# A nanobody against a DUF190 domain-containing protein

Our target was a DUF190 domain-containing protein from Pseudomonadota: MTNDILMVRIYLSEADHGKRKTLMQEILTLLQDRHAVQGVTVFRGIAGFGANGEVRADDILRLNVDLPLVIEFFDEPKVAEAAIALLDDIVPGGHIVSWPAKRYGTTALPLKRS

Our starting nanobody, numbered sequentially along the chain, was: QVQLQESGGGLVQPGGSLRLSCAASGSLSSNQLVGWYRQVPGKERELVATIRRSGGTYFADSARGRFTISRGNAKNTVYLQMNNLKPEDTAVYYCWSLLIANRNDDTWGQGTQVTVSS

A model of the two together, with the target as the first chain:
């Protein structure tokens, strides 16, 4: 239908917590339970730092490193904005970014899986 | 579910300004998303602007830089300030709200005509 979308990214870390779950789990559960968006992808960073300046990096000699996460989704602007509105209550301010983009192939053929 | 009523439409010359108002029958403070759509006869409604409960805003490309959206001091109103109007902005403008991010919770006003013509 429309090719205009909003890309949305949520920046957090593996150790971020909600009430009984990681923040990542809370976000995924909320978006899935409300059918808020068509799909979500989580990327795990191999290194990063936040406002405290502490560099965290994947290290084969250390377990349980608290690495950066990025949760990404996109949808039509109405849908994306509504999803951000849900997240405003649980994600710290300033950790959600979005930008306009175009999607192509709005009548795409189904991908075949083997 | 609240009822929405638009006002402030009318005839204006190109380059002019209009301020649309949307009054709700109850508070909009719990609505996750409130905003404005517009429709030209024979075309689908298009999103113009939204304001989230948190105060964050979104504008369609056609509106960005020329329009602003705000909530009124009374928690039952939303305004669309339209500046530097162009003939392309001629449409019926609808106030719209979403209580929770759920496609079935949309509420629409009845529309107000905006006409930009010399």

Every structure here, and every rise or fall in binding, is a computed estimate rather than a measurement.

## The CDR3 loop

The first candidate changed the binder's asparagine 104 to aspartate and aspartate 106 to glutamate. Asn104 had no steady contact, while Asp106 formed a salt bridge with target Lys78. The predicted effect was an improvement, and this became the template. Glu106 kept the bridge and Asp104 stayed free, so the contacts did not explain the gain.

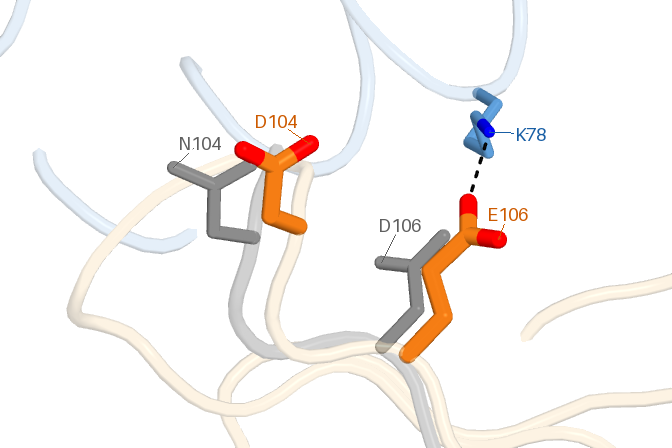
Aspartate 106 to glutamate and asparagine 104 to aspartate near target Lys78, with old side chains gray, new ones orange and target residues blue. These views use one predicted model apiece and draw its polar contacts as dashes; the description keeps to bonds found in a majority of the models.

## CDR2 and the neighboring loops

Next came glutamine 32 to valine, serine 54 to glycine and tyrosine 58 to glycine. Gln32 had no steady partner, Ser54 hydrogen-bonded to target Asp88, and Tyr58 lay against target Leu6, Pro77 and Glu81. Incorporating these edits was predicted to reduce affinity sharply. The model could not place the binder reliably, perhaps because the glycines removed both a hydroxyl and a broad ring.

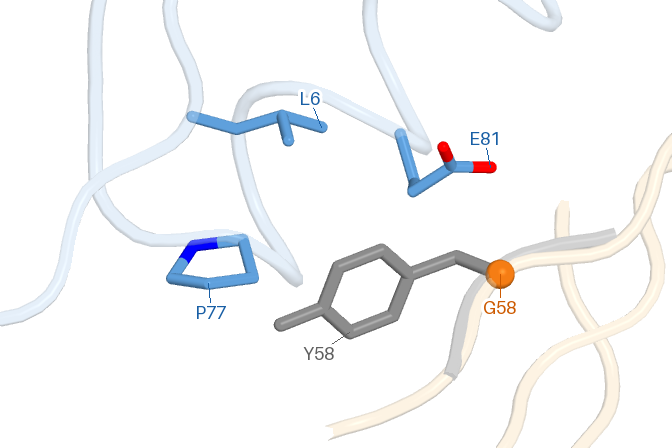
Tyrosine 58 to glycine, overlaid on the template's pose, with target Leu6, Pro77 and Glu81.

Another candidate combined threonine 50 to aspartate, tyrosine 58 to phenylalanine and arginine 103 to methionine. Thr50 grazed target Glu81, Tyr58 covered its patch, and Arg103 hydrogen-bonded to the target's Ala36 backbone and touched Val79. Computed binding fell far below the template's. The pose was uncertain, but an aspartate beside Glu81 may have brought like charges together.

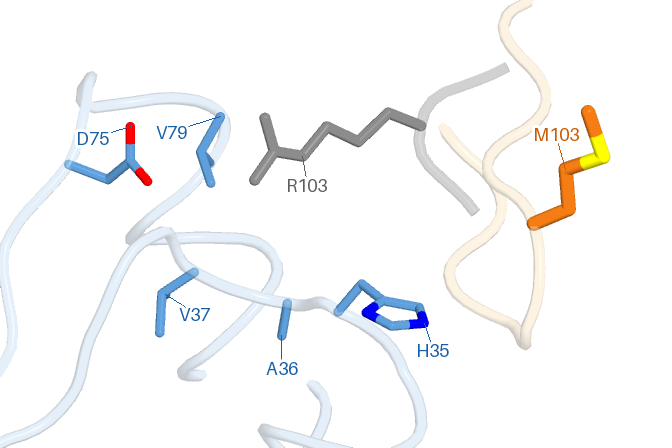
Arginine 103 to methionine, overlaid on the template's pose, with target Ala36 and Val79.

Then came leucine 33 to isoleucine, serine 54 to glutamate and arginine 103 to lysine. Leu33 rested on target Glu81 and Ala82, while Ser54 bonded to target Asp88 and Arg103 to target Ala36. The prediction was a severe impairment. No dependable complex emerged, and repulsion between the new glutamate and Asp88 was one plausible cause.

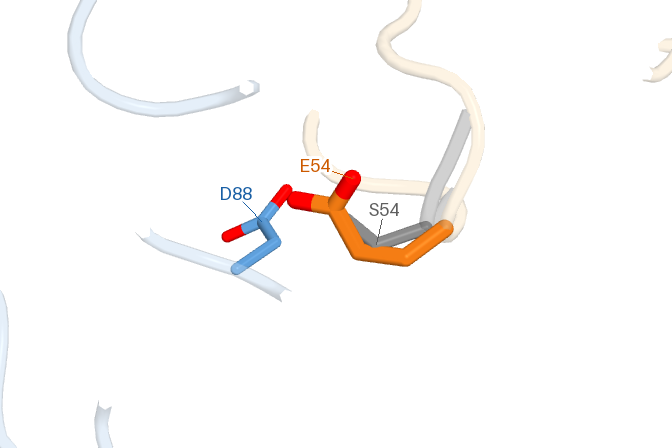
Serine 54 to glutamate, overlaid on the template's pose, with target Asp88.

Leucine 33 to arginine and tyrosine 58 to proline replaced the side chains covering the target's Ala82 and Pro77. These edits were expected to cut affinity steeply. The binding mode was unresolved. Arginine may have fitted poorly against the helix despite the nearby acid, and proline may have distorted the binder's backbone.

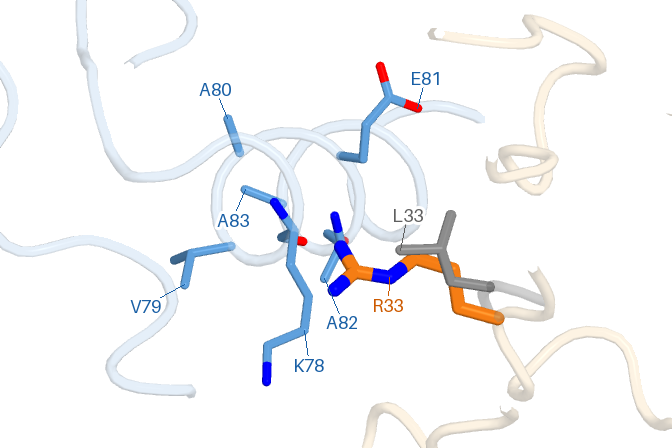
Leucine 33 to arginine, overlaid on the template's pose, with target Lys78, Glu81 and Ala82.

The next candidate paired tyrosine 58 to arginine with leucine 98 to valine. Tyr58 lay across target Leu6, Pro77 and Glu81, whereas Leu98 only brushed target Ala82. Modelled binding was far down against the template. With no trustworthy pose, we could only infer that a flexible, charged chain replaced the ring poorly.

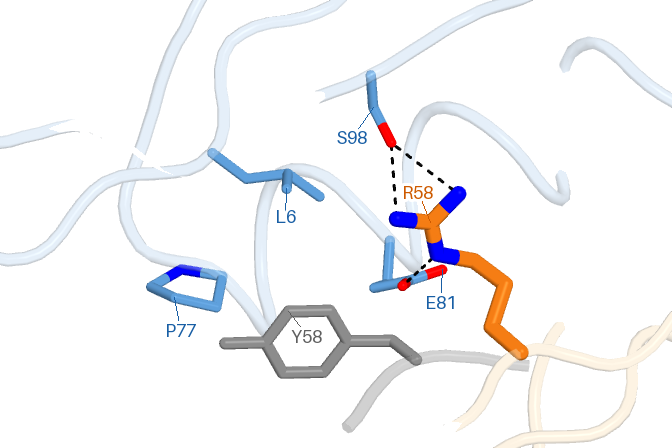
Tyrosine 58 to arginine, with target Leu6, Pro77 and Glu81.

Arginine 52 to tyrosine came with tyrosine 58 to phenylalanine, at that same patch. Arg52 formed salt bridges with target Glu81 and Asp88 and lay along Ile84 and Ala85. The forecast was a major impairment. The placement was unreliable, but a neutral tyrosine could not have supplied either salt bridge.

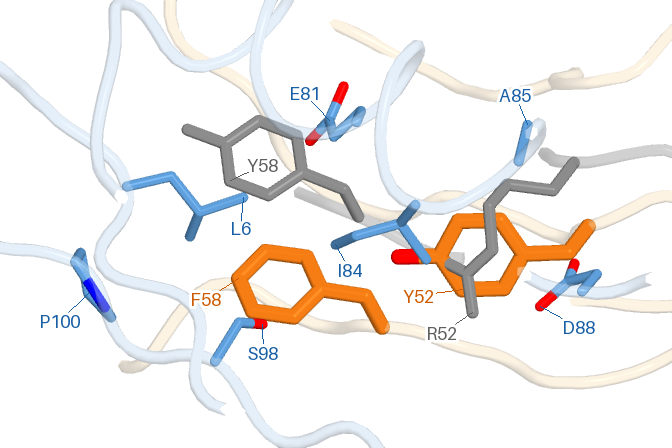
Arginine 52 to tyrosine and tyrosine 58 to phenylalanine, with target Leu6, Glu81 and Asp88.

## The loops around Lys78 and Ala82

We then saw leucine 33 to glutamate, arginine 103 to leucine and glutamate 106 to lysine. The old residues met the target at Glu81 and Ala82, at Ala36 and Val79, and at Lys78, respectively. Incorporating the three was predicted to lower affinity drastically. No pose was convincing, possibly because acid now faced acid at Glu81 and base faced base at Lys78.

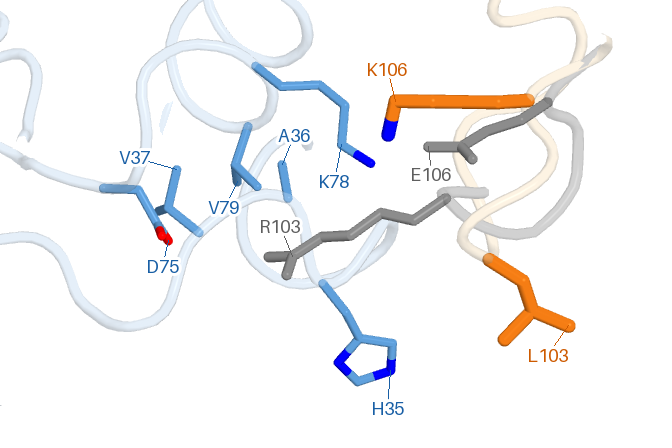
Arginine 103 to leucine and glutamate 106 to lysine, overlaid on the template's pose, with target Ala36, Lys78 and Val79.

Glutamine 32 to tyrosine and glutamate 106 to glutamine altered one residue without a steady contact and one paired with target Lys78. Predicted binding dropped far beneath the template's. The complex was poorly defined. Losing the charge pair could have been responsible, as could crowding by the tyrosine.

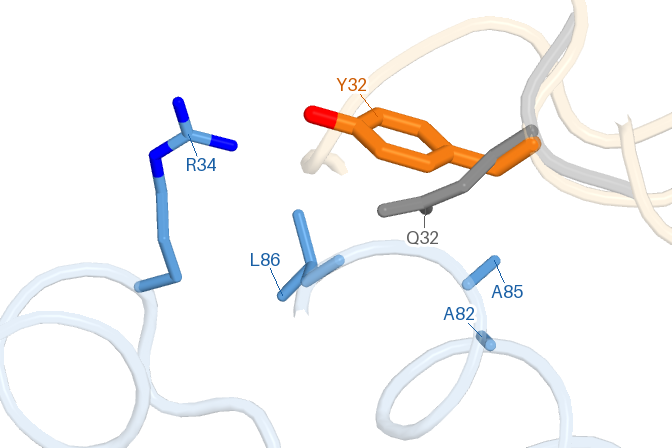
Glutamine 32 to tyrosine, overlaid on the template's pose, with target Ala82, Ala85 and Leu86.

Leucine 33 to threonine and isoleucine 100 to valine followed. Leu33 sat on target Glu81 and Ala82, and Ile100 on target Leu86. The computed result was a large impairment. The model found no secure placement, perhaps because both shorter side chains left less nonpolar surface against the helix.

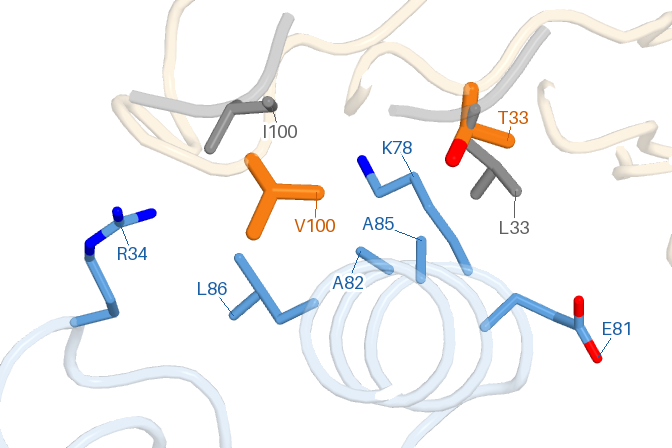
Isoleucine 100 to valine and leucine 33 to threonine, overlaid on the template's pose, with target Glu81, Ala82 and Leu86.

## CDR2 and the acidic helix face

Arginine 52 to leucine and tyrosine 58 to valine replaced the partner of target Glu81 and Asp88 and the ring over target Pro77. Affinity was expected to fall greatly. The orientation remained uncertain, but these aliphatic residues offered neither the charge nor, presumably, the reach of the originals.

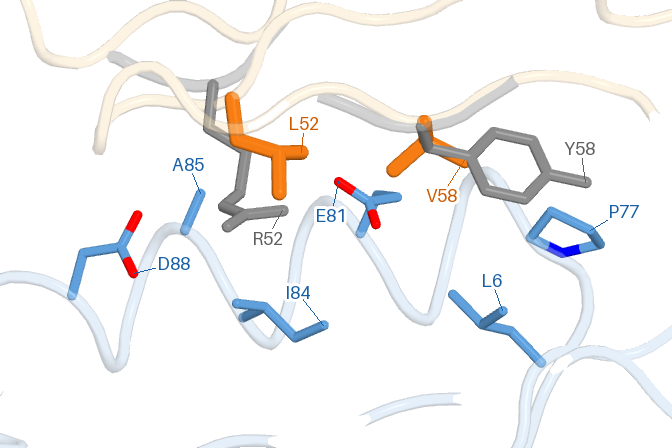
Arginine 52 to leucine and tyrosine 58 to valine, overlaid on the template's pose, with target Pro77, Glu81 and Asp88.

Another candidate carried leucine 33 to tryptophan, serine 54 to phenylalanine and tyrosine 58 to aspartate, at residues touching target Ala82, Asp88 and Pro77, respectively. Modelled binding was far weaker than the template's. No reliable structure resulted. The two bulky rings may have crowded the helix, and the aspartate may have repelled target Glu81.

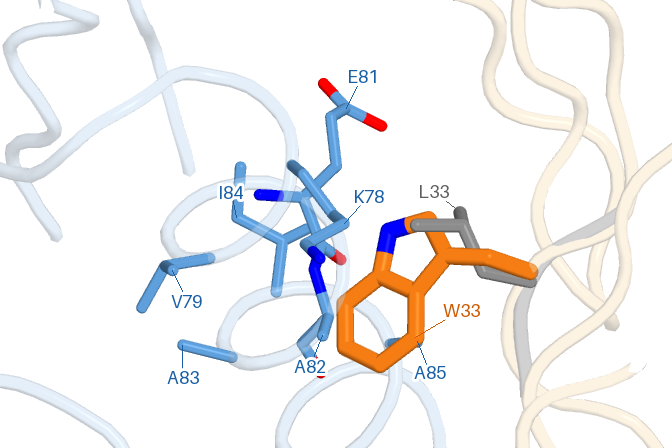
Leucine 33 to tryptophan, overlaid on the template's pose, with target Glu81, Ala82 and Ala85.

## CDR1 and CDR3 near Leu86

Next were glutamine 32 to leucine, leucine 98 to isoleucine and arginine 103 to leucine. Gln32 lacked a steady contact, Leu98 skimmed target Ala82, and Arg103 met target Ala36 and Val79. The prediction was an improvement, and this became the template. Leu32 now covered target Ala82, Ala85 and Leu86, Ile98 leaned on target Lys78, and Leu103 touched Ala36 without the old hydrogen bond. Added nonpolar contact probably helped, though no edit could be credited alone. Leu103 had also appeared in an earlier, much weaker candidate, which cast suspicion on its companions there.

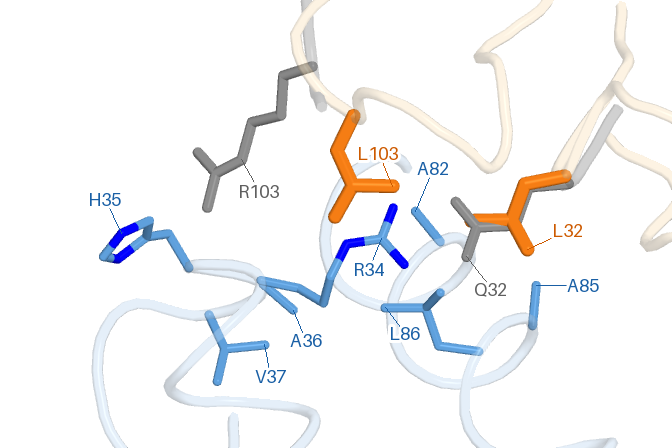
Arginine 103 to leucine and glutamine 32 to leucine, with target Ala36, Ala82, Ala85 and Leu86.

Asparagine 31 to isoleucine came with isoleucine 100 to arginine. Asn31 had no steady partner, and Ile100 now made a backbone hydrogen bond to target Arg34. Incorporating the pair was predicted to boost affinity, and both entered the template. Arg100 kept that bond and gained a salt bridge to target Asp89, while the binder's Arg53 lost its own bridge to that residue. Ile31 stayed free. Arg100 may have been better placed to serve Asp89, but the exchange did not clearly explain the gain.

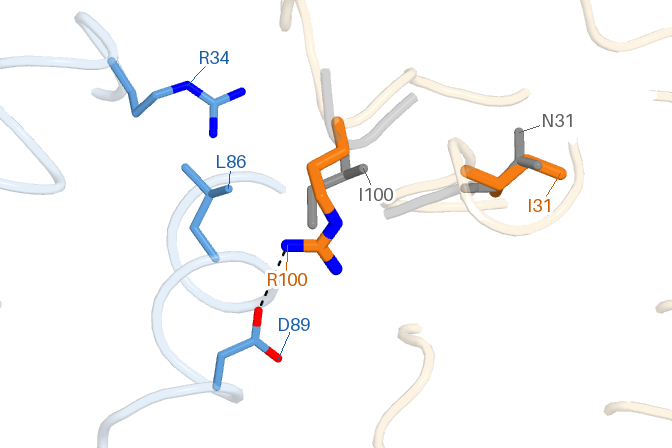
Isoleucine 100 to arginine and asparagine 31 to isoleucine, with target Arg34, Leu86 and Asp89.

## The surroundings of Glu81

Arginine 52 to tyrosine returned, with alanine 101 to methionine. Arg52 still bridged target Glu81 and Asp88, while Ala101 grazed target Arg34. Computed binding sank far below the new template's. The pose was doubtful, and the missing positive charge was again a likely contributor.

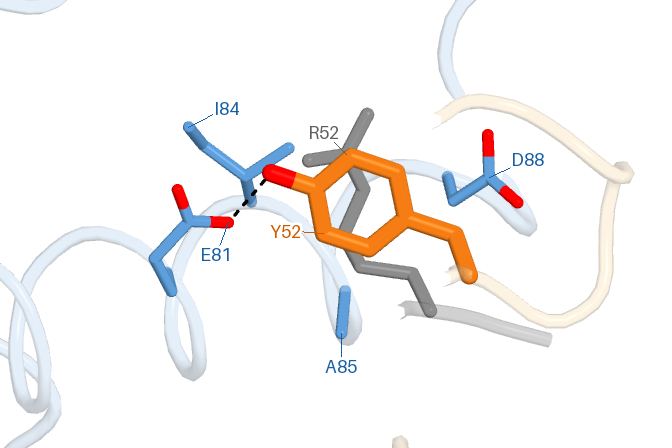
Arginine 52 to tyrosine, with target Glu81, Ile84, Ala85 and Asp88.

Threonine 50 to alanine accompanied arginine 52 to histidine. Thr50 by now hydrogen-bonded to target Glu81, one of the two acids held by Arg52. The model predicted a severe impairment. It settled on no credible arrangement, perhaps because alanine has no hydroxyl and histidine is short and mostly uncharged.

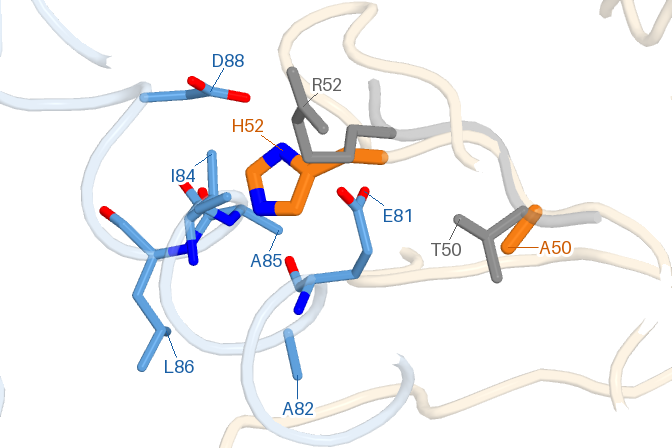
Arginine 52 to histidine and threonine 50 to alanine, overlaid on the template's pose, with target Glu81 and Asp88.

Leucine 33 to valine, arginine 52 to tyrosine and alanine 101 to proline altered contacts with target Ala82, the two acids and Arg34, respectively. These edits were expected to reduce affinity heavily. The complex was again uncertain, as with every replacement of Arg52, although the smaller valine or rigid proline could have contributed.

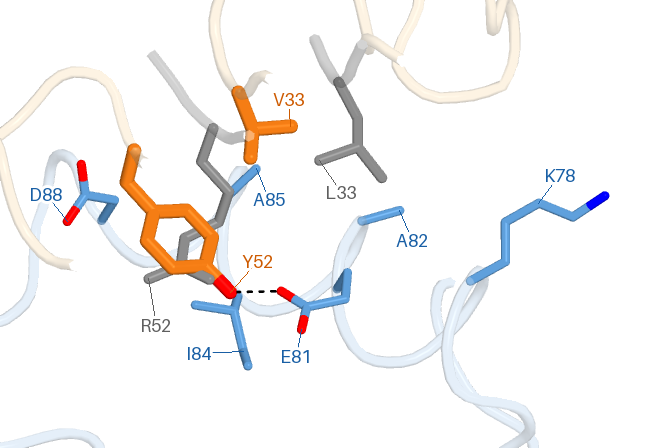
Arginine 52 to tyrosine and leucine 33 to valine, with target Glu81, Ala82 and Asp88.

Then came leucine 32 to threonine and tyrosine 58 to phenylalanine. Leu32 covered target Ala82, Ala85 and Leu86, and Tyr58 covered target Leu6, Pro77 and Glu81. Predicted binding was down against the template, which stayed in place. Phe58 kept all its neighbors, but Thr32 reached only Ala82. The binder's Thr50 lost its bond to Glu81 and Ile98 left target Lys78, while Arg53 regained target Asp89. Reduced nonpolar coverage was a likely cause, though the missing tyrosine hydroxyl may also have mattered.

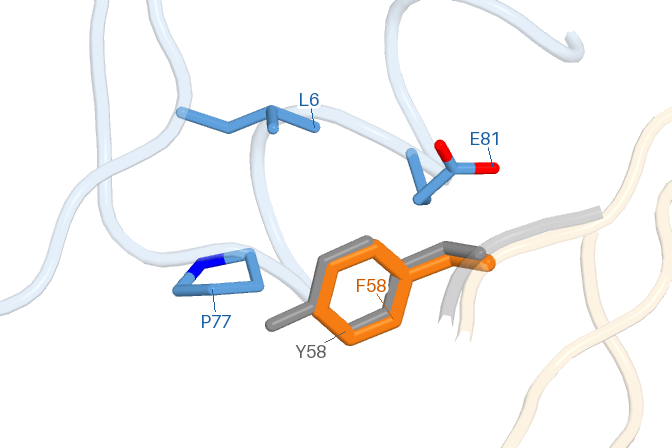
Tyrosine 58 to phenylalanine, with target Leu6, Pro77 and Glu81.

## What the target wants

The best design was the template that gained Ile31 and Arg100, and it also carried Leu32, Ile98, Leu103, Asp104 and Glu106. It was predicted to bind far better than the start, with a confidently modelled interface: QVQLQESGGGLVQPGGSLRLSCAASGSLSSILLVGWYRQVPGKERELVATIRRSGGTYFADSARGRFTISRGNAKNTVYLQMNNLKPEDTAVYYCWSILRANLDDETWGQGTQVTVSS

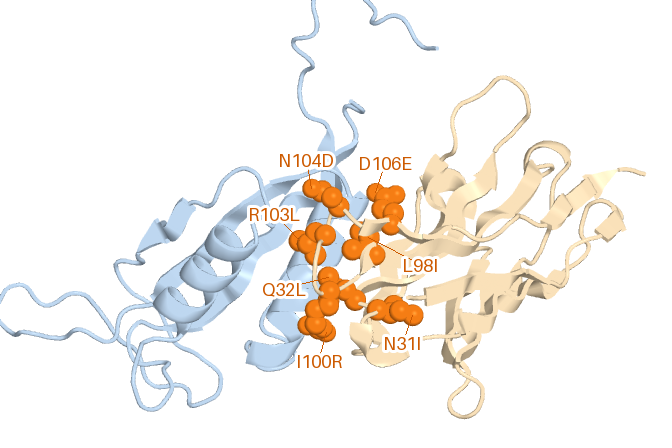
The final complex, with the target pale blue, the binder pale orange and side chains that differ from the start as orange spheres.

The predictions favored matching the target's charges: Arg52 between target Glu81 and Asp88, Arg100 at target Asp89, and Glu106 at target Lys78. Small hydroxyl-bearing residues completed this network, with Thr50 bonding to Glu81 and Ser54 to Asp88.

They also favored nonpolar coverage. The binder's Leu32 and Leu33 lay along the target helix around Ala82, Leu103 met target Ala36 and Leu86, and Tyr58 spanned target Leu6, Pro77 and Glu81. Trp96, Ile98 and the framework's Leu47 surrounded target Lys78.

Although edits always came in groups, the predictions argued against replacing Arg52, Leu33 or Tyr58, shrinking Leu32, removing the negative charge at binder position 106, or placing acids opposite target Glu81 and Asp88.